# Fitting a minibinder to a basic, aromatic site on a DUF2218 protein

The target, a DUF2218 domain-containing protein from Acidiphilium acidophilum, presents a mostly helical site where arginines and a lysine lie among histidines and phenylalanines. Charged groups need water or polar partners, whereas aromatic faces are usually better covered. A binder has to accommodate both at close quarters.

Target sequence: MATTSAAKLETASAGRYLGQFCKHFAHRVPVNLAESGNAGIVTFDGGICTLRADDTALALRLDAATTEDAERFQGVIERHLARFAFREAPSLVWQISA

The starting minibinder, 79 residues long: GFEGLSEEEKEELRRRYLRLVRIAIRILRRKWPKLAEMYEEMAEQAEREGEDAEYAQQLLREVIRDVLIAYFDPEAWWQ

Computed backbone of the complex, before any changes:
Amino acid sequence: MATTSAAKLETASAGRYLGQFCKHFAHRVPVNLAESGNAGIVTFDGGICTLRADDTALALRLDAATTEDAERFQGVIERHLARFAFREAPSLVWQISA
Amino acid sequence: GFEGLSEEEKEELRRRYLRLVRIAIRILRRKWPKLAEMYEEMAEQAEREGEDAEYAQQLLREVIRDVLIAYFDPEAWWQ
């Protein structure tokens, strides 16, 4: 069943993390990064991650083809944000919808 | 932590870690040049902003992880 998940990381460094996250995957998957640096899309096989940044937060949306893909890509997103935002020790809470 | 070290010792560790980061980036560039470019930007930013030895150590761990993936298990790029 296709699944939509959303999470938000409160941070003053959202634009930095958005750029790092998108650029980290660009060598392997399609990535679209807005010129402003405040929006991006990473297209995984079986899931699409949409990122938006403002001065206070990094917002993430994950559209996955299956519930299993949603869980897998949530883990991918969390692990990579933890790498880029390691000083903040990010903890994402996913809000799931169908 | 680095709490048992003088400021001079911390600065020497910072320089040593950043030097190793640049070596690791050079190794990564042979397999994944775009990813190496991103890490070079991170390393340059760390120097400009005066990030400490703990940051430099973590950056080294991240680059080495991607070097190991690129050379020994490239299908794990998503990890």

Every structure and binding effect here is computed, and none is measured. Each design makes one substitution in the template, the leading binder at that point, and is compared with it.

## Design 1: P74D

P74D is predicted to weaken binding. In binder helix 4, Pro74 makes a backbone hydrogen bond to the target's Arg28. Aspartate might seem a natural partner for arginine, but the variant cannot be placed reliably on the target. Proline's ring may hold the backbone in a shape that suits this bond, so Pro74 stays.

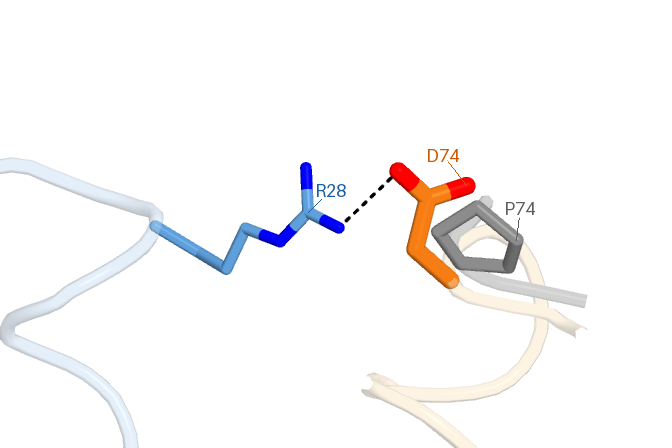
P74D beside Arg28, with the old side chain in gray, the new one in orange and target residues in blue. Dashes in these pictures mark polar contacts in a single prediction; the description keeps to bonds found in a majority of the models.

## Design 2: D66S

With D66S, binding is predicted to weaken. Asp66, in binder helix 3, hydrogen-bonds to the target's His24 and forms a salt bridge with its Arg83. Serine is shorter and uncharged, and the modelled complex becomes uncertain. The carboxylate probably matters for pairing with Arg83, and the template keeps it.

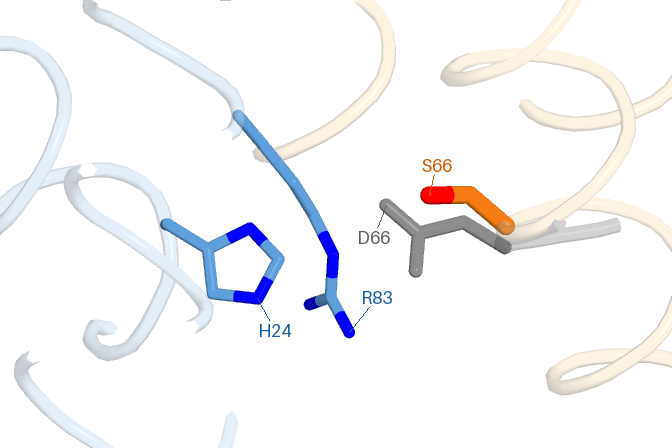
D66S with the target's His24 and Arg83.

## Design 3: Q45E

Q45E leaves predicted binding about the same. Gln45, in binder helix 2, only grazes the target's Arg16 and Gln20. Glutamate rests against Arg16 and forms a salt bridge with it, but the binder's Glu49 loses its own bridge to that arginine. One ion pair apparently replaces another, and the substitution is not kept.

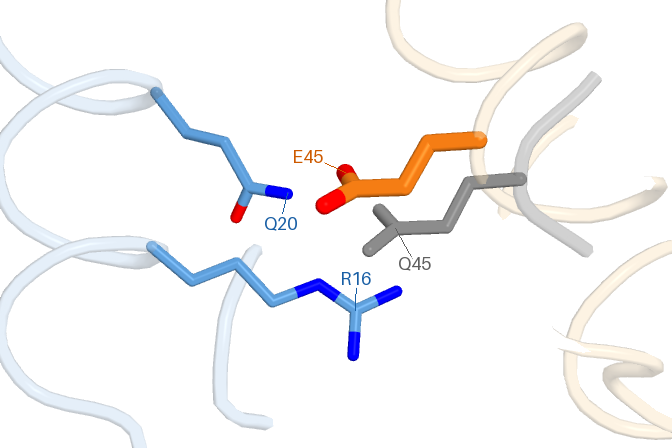
Q45E with the target's Arg16 and Gln20.

## Design 4: Y55D

Y55D is predicted to weaken binding greatly. Tyr55, in binder helix 3, lies against the target's Phe86 and Arg87, and an aromatic ring suits both a phenyl group and arginine's flat guanidinium. With aspartate, no dependable binding arrangement emerges. A small acid probably cannot replace that broad surface, even near an arginine. Tyr55 remains.

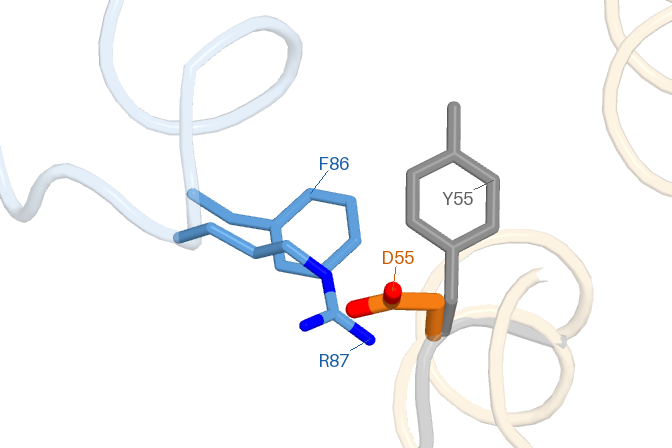
Y55D, with the variant laid onto the earlier design's pose, beside the target's Phe86 and Arg87.

## Design 5: Q79S

Predicted binding is essentially unchanged by Q79S. The binder's last residue, Gln79, brushes the target's Arg79, His80 and Arg83, and serine still skims Arg79 and His80. Such glancing contacts seem to contribute little. The template stays as it is.

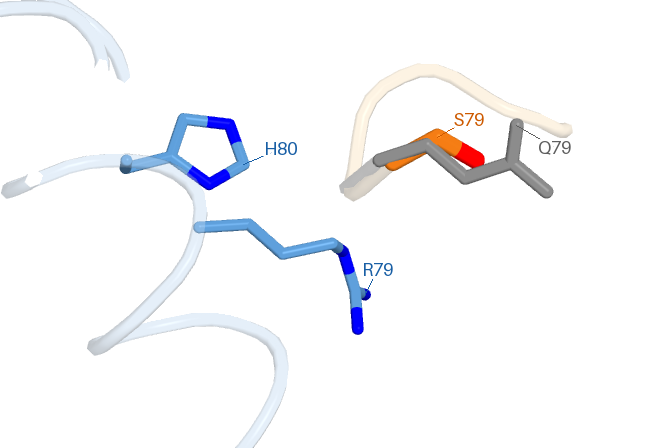
Q79S near the target's Arg79 and His80.

## Design 6: V21A

V21A is predicted to strengthen binding. Neither valine nor alanine at this position in binder helix 1 has any lasting contact with the target, although the binder's Met42 now meets the target's Phe84. The smaller, helix-favoring alanine may let the helices settle differently, but the contacts do not establish a cause. This design becomes the template.

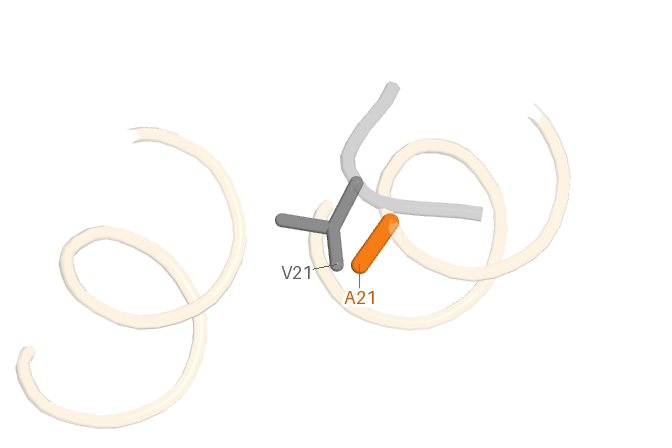
V21A, with no target residue close enough to be drawn.

## Design 7: Q58R

Q58R is predicted to strengthen binding, despite adding positive charge against a basic site. In binder helix 3, both glutamine and arginine lie against the target's Phe86, and arginine may add a cation–π attraction to that ring.

Elsewhere, the binder's Glu37 gains a salt bridge to Lys23, Met38 reaches Gln20, and Glu62 gains a backbone hydrogen bond with Arg83. The binder also loses links from Glu51 to Arg16, Asp66 to His24 and Trp77 to Val29, so the benefit may not be purely local. Arg58 joins Ala21 in the template.

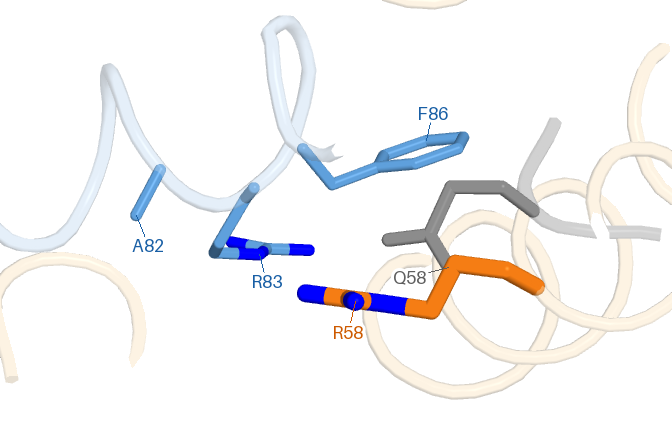
Q58R with the target's Ala82, Arg83 and Phe86.

## Design 8: E75Y

Binding is predicted to weaken with E75Y. Glu75, in binder helix 4, forms a salt bridge with the target's Arg28, whereas tyrosine finds no consistent partner on the target. The lost charge pair is the likely cost, and Glu75 is retained.

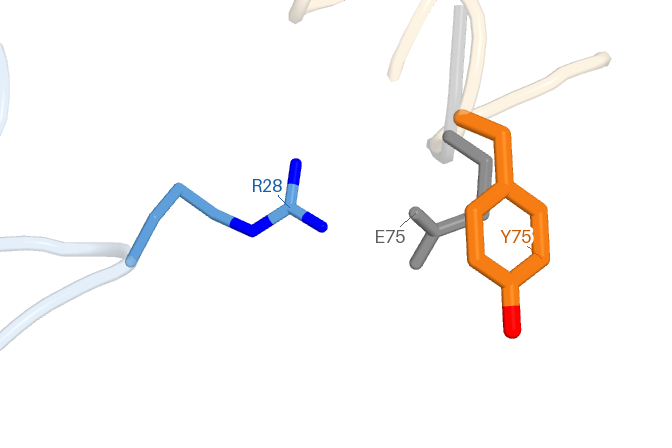
E75Y beside the target's Arg28.

## Design 9: L35Y

L35Y is predicted to weaken binding. Leu35, in binder helix 2, sits against the target's His24 and His27. Tyrosine preserves those contacts and adds a hydrogen bond to His24, but the backbone hydrogen bond between the binder's Glu62 and the target's Arg83 disappears. The larger, more polar side chain may disturb the fit nearby. Leucine stays.

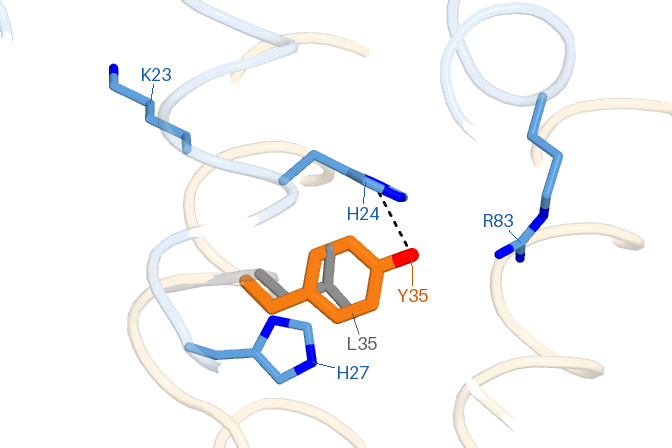
L35Y among the target's Lys23, His24, His27 and Arg83.

## Design 10: E75D

E75D makes no appreciable difference to predicted binding. The binder's shorter aspartate maintains the salt bridge to the target's Arg28. Together with the tyrosine result, this suggests that charge matters more than length here. The template keeps Glu75.

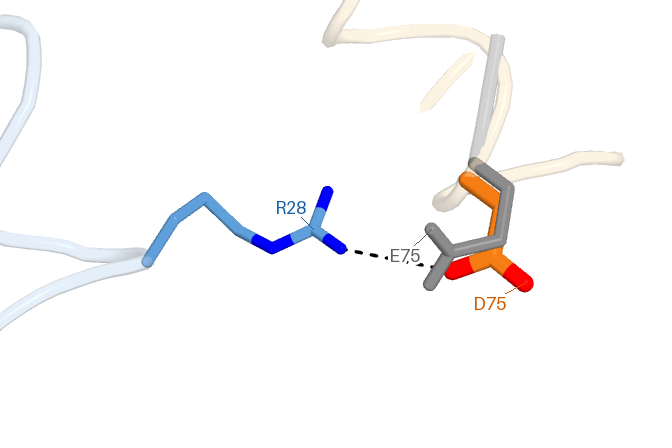
E75D beside the target's Arg28.

## Design 11: R58E

Reversing a charge with R58E is predicted to weaken binding sharply. The binder's Arg58 covers the target's Phe86, but with glutamate the position of the whole binder is in doubt. A carboxylate is a poor partner for an electron-rich ring face, which may outweigh the site's overall positive charge. Arg58 is kept.

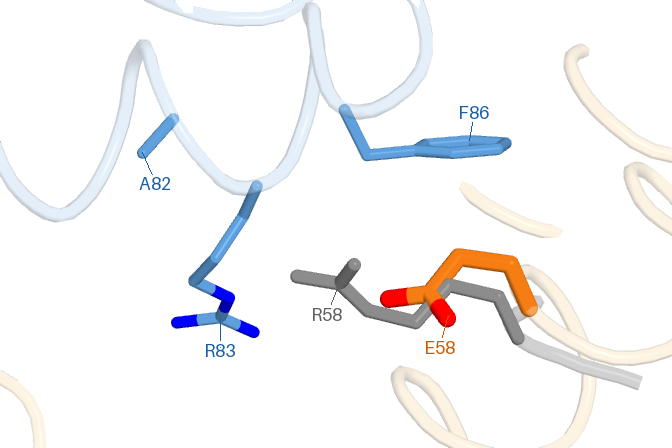
R58E with the target's Ala82, Arg83 and Phe86.

## Design 12: R58L

For R58L, binding is predicted to weaken substantially. Leucine still touches the target's Phe86, so a nonpolar contact alone seems insufficient. The binder loses links from Glu37 to Lys23, Met38 to Gln20 and Gln45 to Arg16, while gaining them from Met42 to Gln20, Glu51 to Arg16 and Asp66 to His24.

Several of these shifts undo those that came with arginine. Its advantage over glutamine, glutamate and leucine is consistent with a long, cationic side chain suiting Phe86, and it remains in the template.

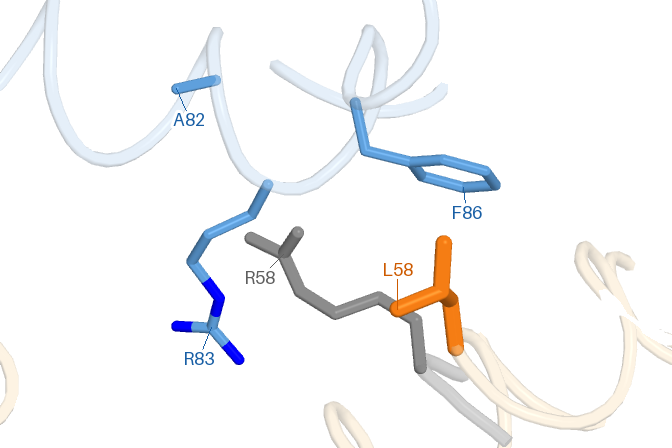
R58L with the target's Ala82, Arg83 and Phe86.

## Design 13: W77F

W77F is predicted to leave binding much as it is. Trp77, in binder helix 4, nestles among the target's His24, Phe25, His27, Arg28 and His80, with a backbone hydrogen bond to His80. Phenylalanine reproduces all of this, suggesting that a single nonpolar ring is enough. With no clear gain, Trp77 stays.

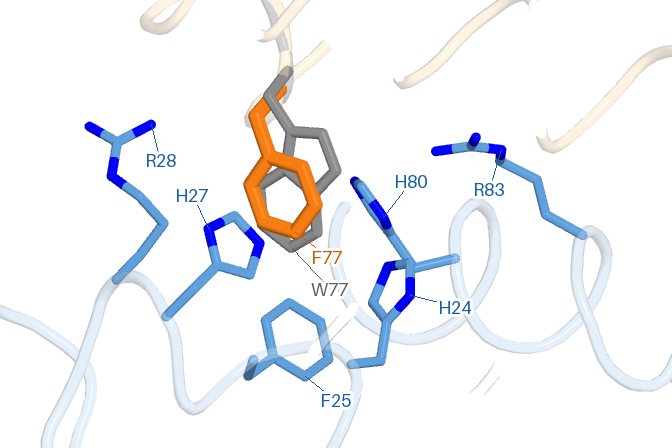
W77F among the target's His24, Phe25, His27, Arg28, His80 and Arg83.

## Design 14: M38W

M38W is predicted to strengthen binding. Met38, in binder helix 2, contacts the target's Gln20, Lys23, His24 and Phe84. Tryptophan meets the same residues and adds a hydrogen bond to the backbone of Gln20. A broad, rigid ring plausibly fills this space better than a flexible methionine.

The binder's Met42 and Gln45 also engage Gln20, the latter through a hydrogen bond, while its links from Lys34 to Ala26, Leu35 to His24 and Glu37 to Lys23 are lost. Trp38 enters the template.

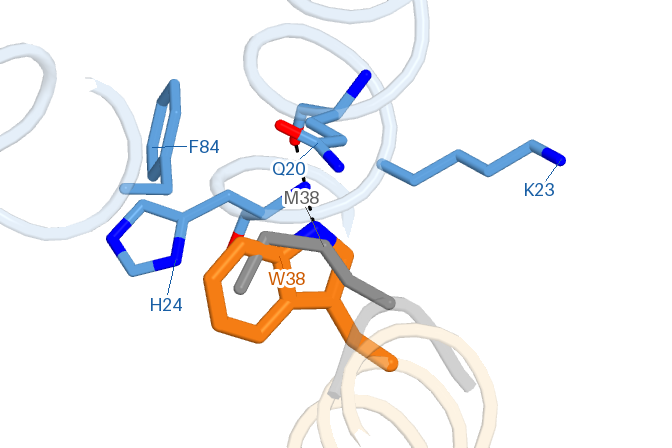
M38W among the target's Gln20, Lys23, His24 and Phe84.

## Design 15: W38F

With W38F, binding is predicted to strengthen further. Phenylalanine keeps tryptophan's neighbors on the target, Gln20, Lys23, His24 and Phe84, but gives up the hydrogen bond. The binder's Met42 and Gln45 release Gln20, and its Leu35 regains His24.

Both aromatics outperform methionine, so the ring probably matters more than the hydrogen bond, and the smaller ring may leave Leu35 more room. Phe38 is carried forward.

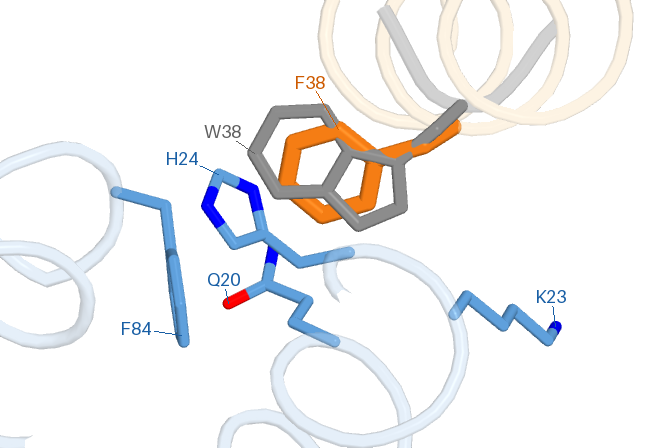
W38F among the target's Gln20, Lys23, His24 and Phe84.

## Design 16: K34F

K34F is predicted to weaken binding. Lys34, in binder helix 2, runs along the target's Ala26 and His27, while phenylalanine reaches only His27. A flexible chain may follow this surface better than a rigid ring, and the template retains lysine.

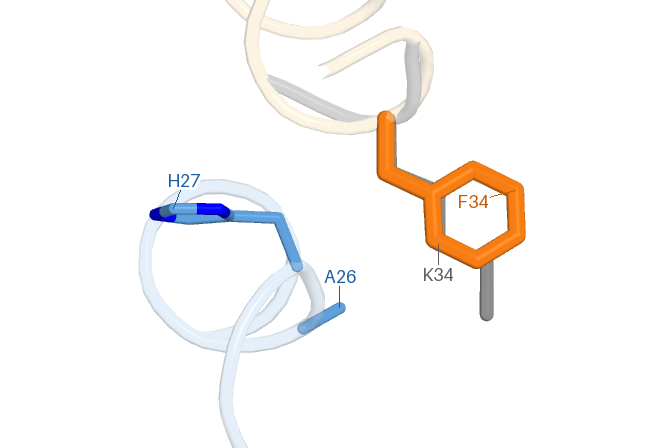
K34F beside the target's Ala26 and His27.

## Design 17: L35N

L35N is predicted to weaken binding markedly. The binder's Leu35 shields the target's His24 and His27, and with asparagine no trustworthy complex is obtained. Asparagine is similar in size but polar, and less suited to a helix. Since tyrosine also fares worse than leucine, the position appears to prefer a medium-sized nonpolar side chain. Leu35 stays.

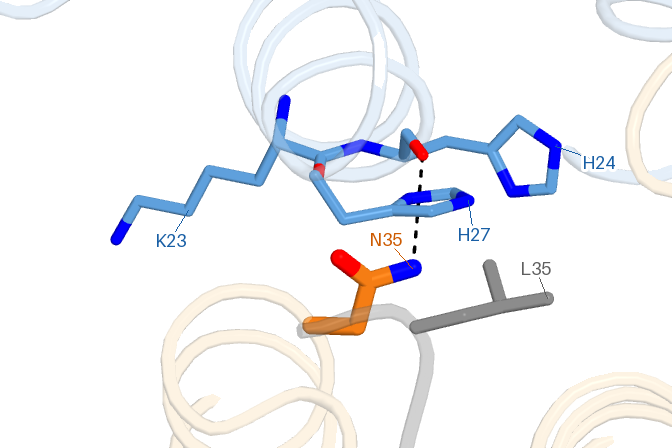
L35N with the target's Lys23, His24 and His27.

## Design 18: W77Y

Binding is predicted to weaken greatly with W77Y. Tyrosine keeps tryptophan's contacts and adds hydrogen bonds to the target's His24, including its backbone, and to His27. The binder's Tyr39 also engages His24, and its Glu51 pairs with Arg16. However, the binder loses links from Glu41 to Lys23, Gln45 to Arg16 and Pro74 to Arg28.

Because phenylalanine is tolerated, the hydroxyl is the likely cause. Burying it may cost more than its hydrogen bonds repay, or may shift the binder. The template keeps Trp77.

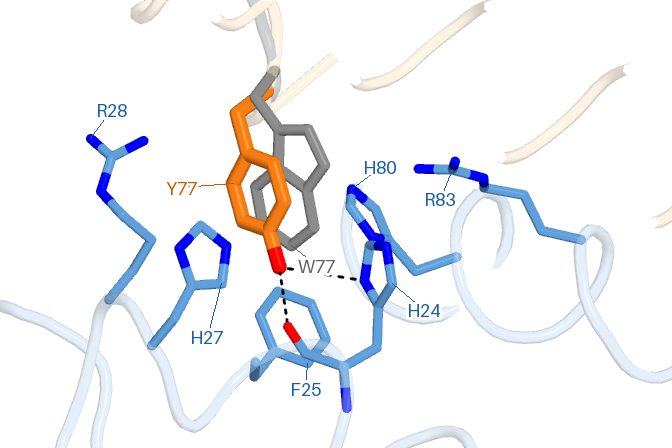
W77Y among the target's His24, Phe25, His27, Arg28, His80 and Arg83.

## What this target wants from a binder

The best design overall is design 15, which differs from the start by V21A, Q58R and M38F. It is predicted to bind far more strongly than the starting binder, and its interface is modelled with confidence.

Final sequence: GFEGLSEEEKEELRRRYLRLARIAIRILRRKWPKLAEFYEEMAEQAEREGEDAEYAQRLLREVIRDVLIAYFDPEAWWQ

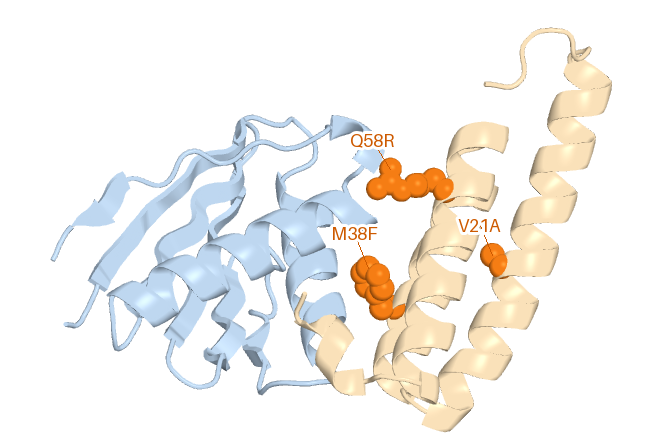
The final complex, with the target in pale blue, the binder in pale orange and the side chains that differ from the start as orange spheres.

The predictions favor close coverage of the target's rings. In binder helix 2, that means an aromatic at position 38, preferably phenylalanine, with Leu35 and Lys34 along the target's His24, Ala26 and His27. In helix 3, they favor Tyr55 and Arg58 against the target's Phe86. In helix 4, they favor Pro74 and either tryptophan or phenylalanine at position 77. Away from the interface, Ala21 is preferred to valine for reasons that remain unclear.

They also favor well-placed acids: the binder's Asp66 opposite Arg83, and glutamate or aspartate at position 75 opposite Arg28. The final model contains further salt bridges from the binder's Glu41, Glu49, Glu51, Asp52 and Glu62, and a broad contact from Trp78 around the target's Phe25 and Val76, but these positions are untested.

The predictions disfavor acids at binder positions 55, 58 and 74, leucine at 58, phenylalanine at 34, asparagine at 35, and tyrosine at 35, 75 or 77. On this site, a new charge or hydrogen bond is no guarantee of stronger predicted binding, particularly when it disturbs the fit against the target's rings.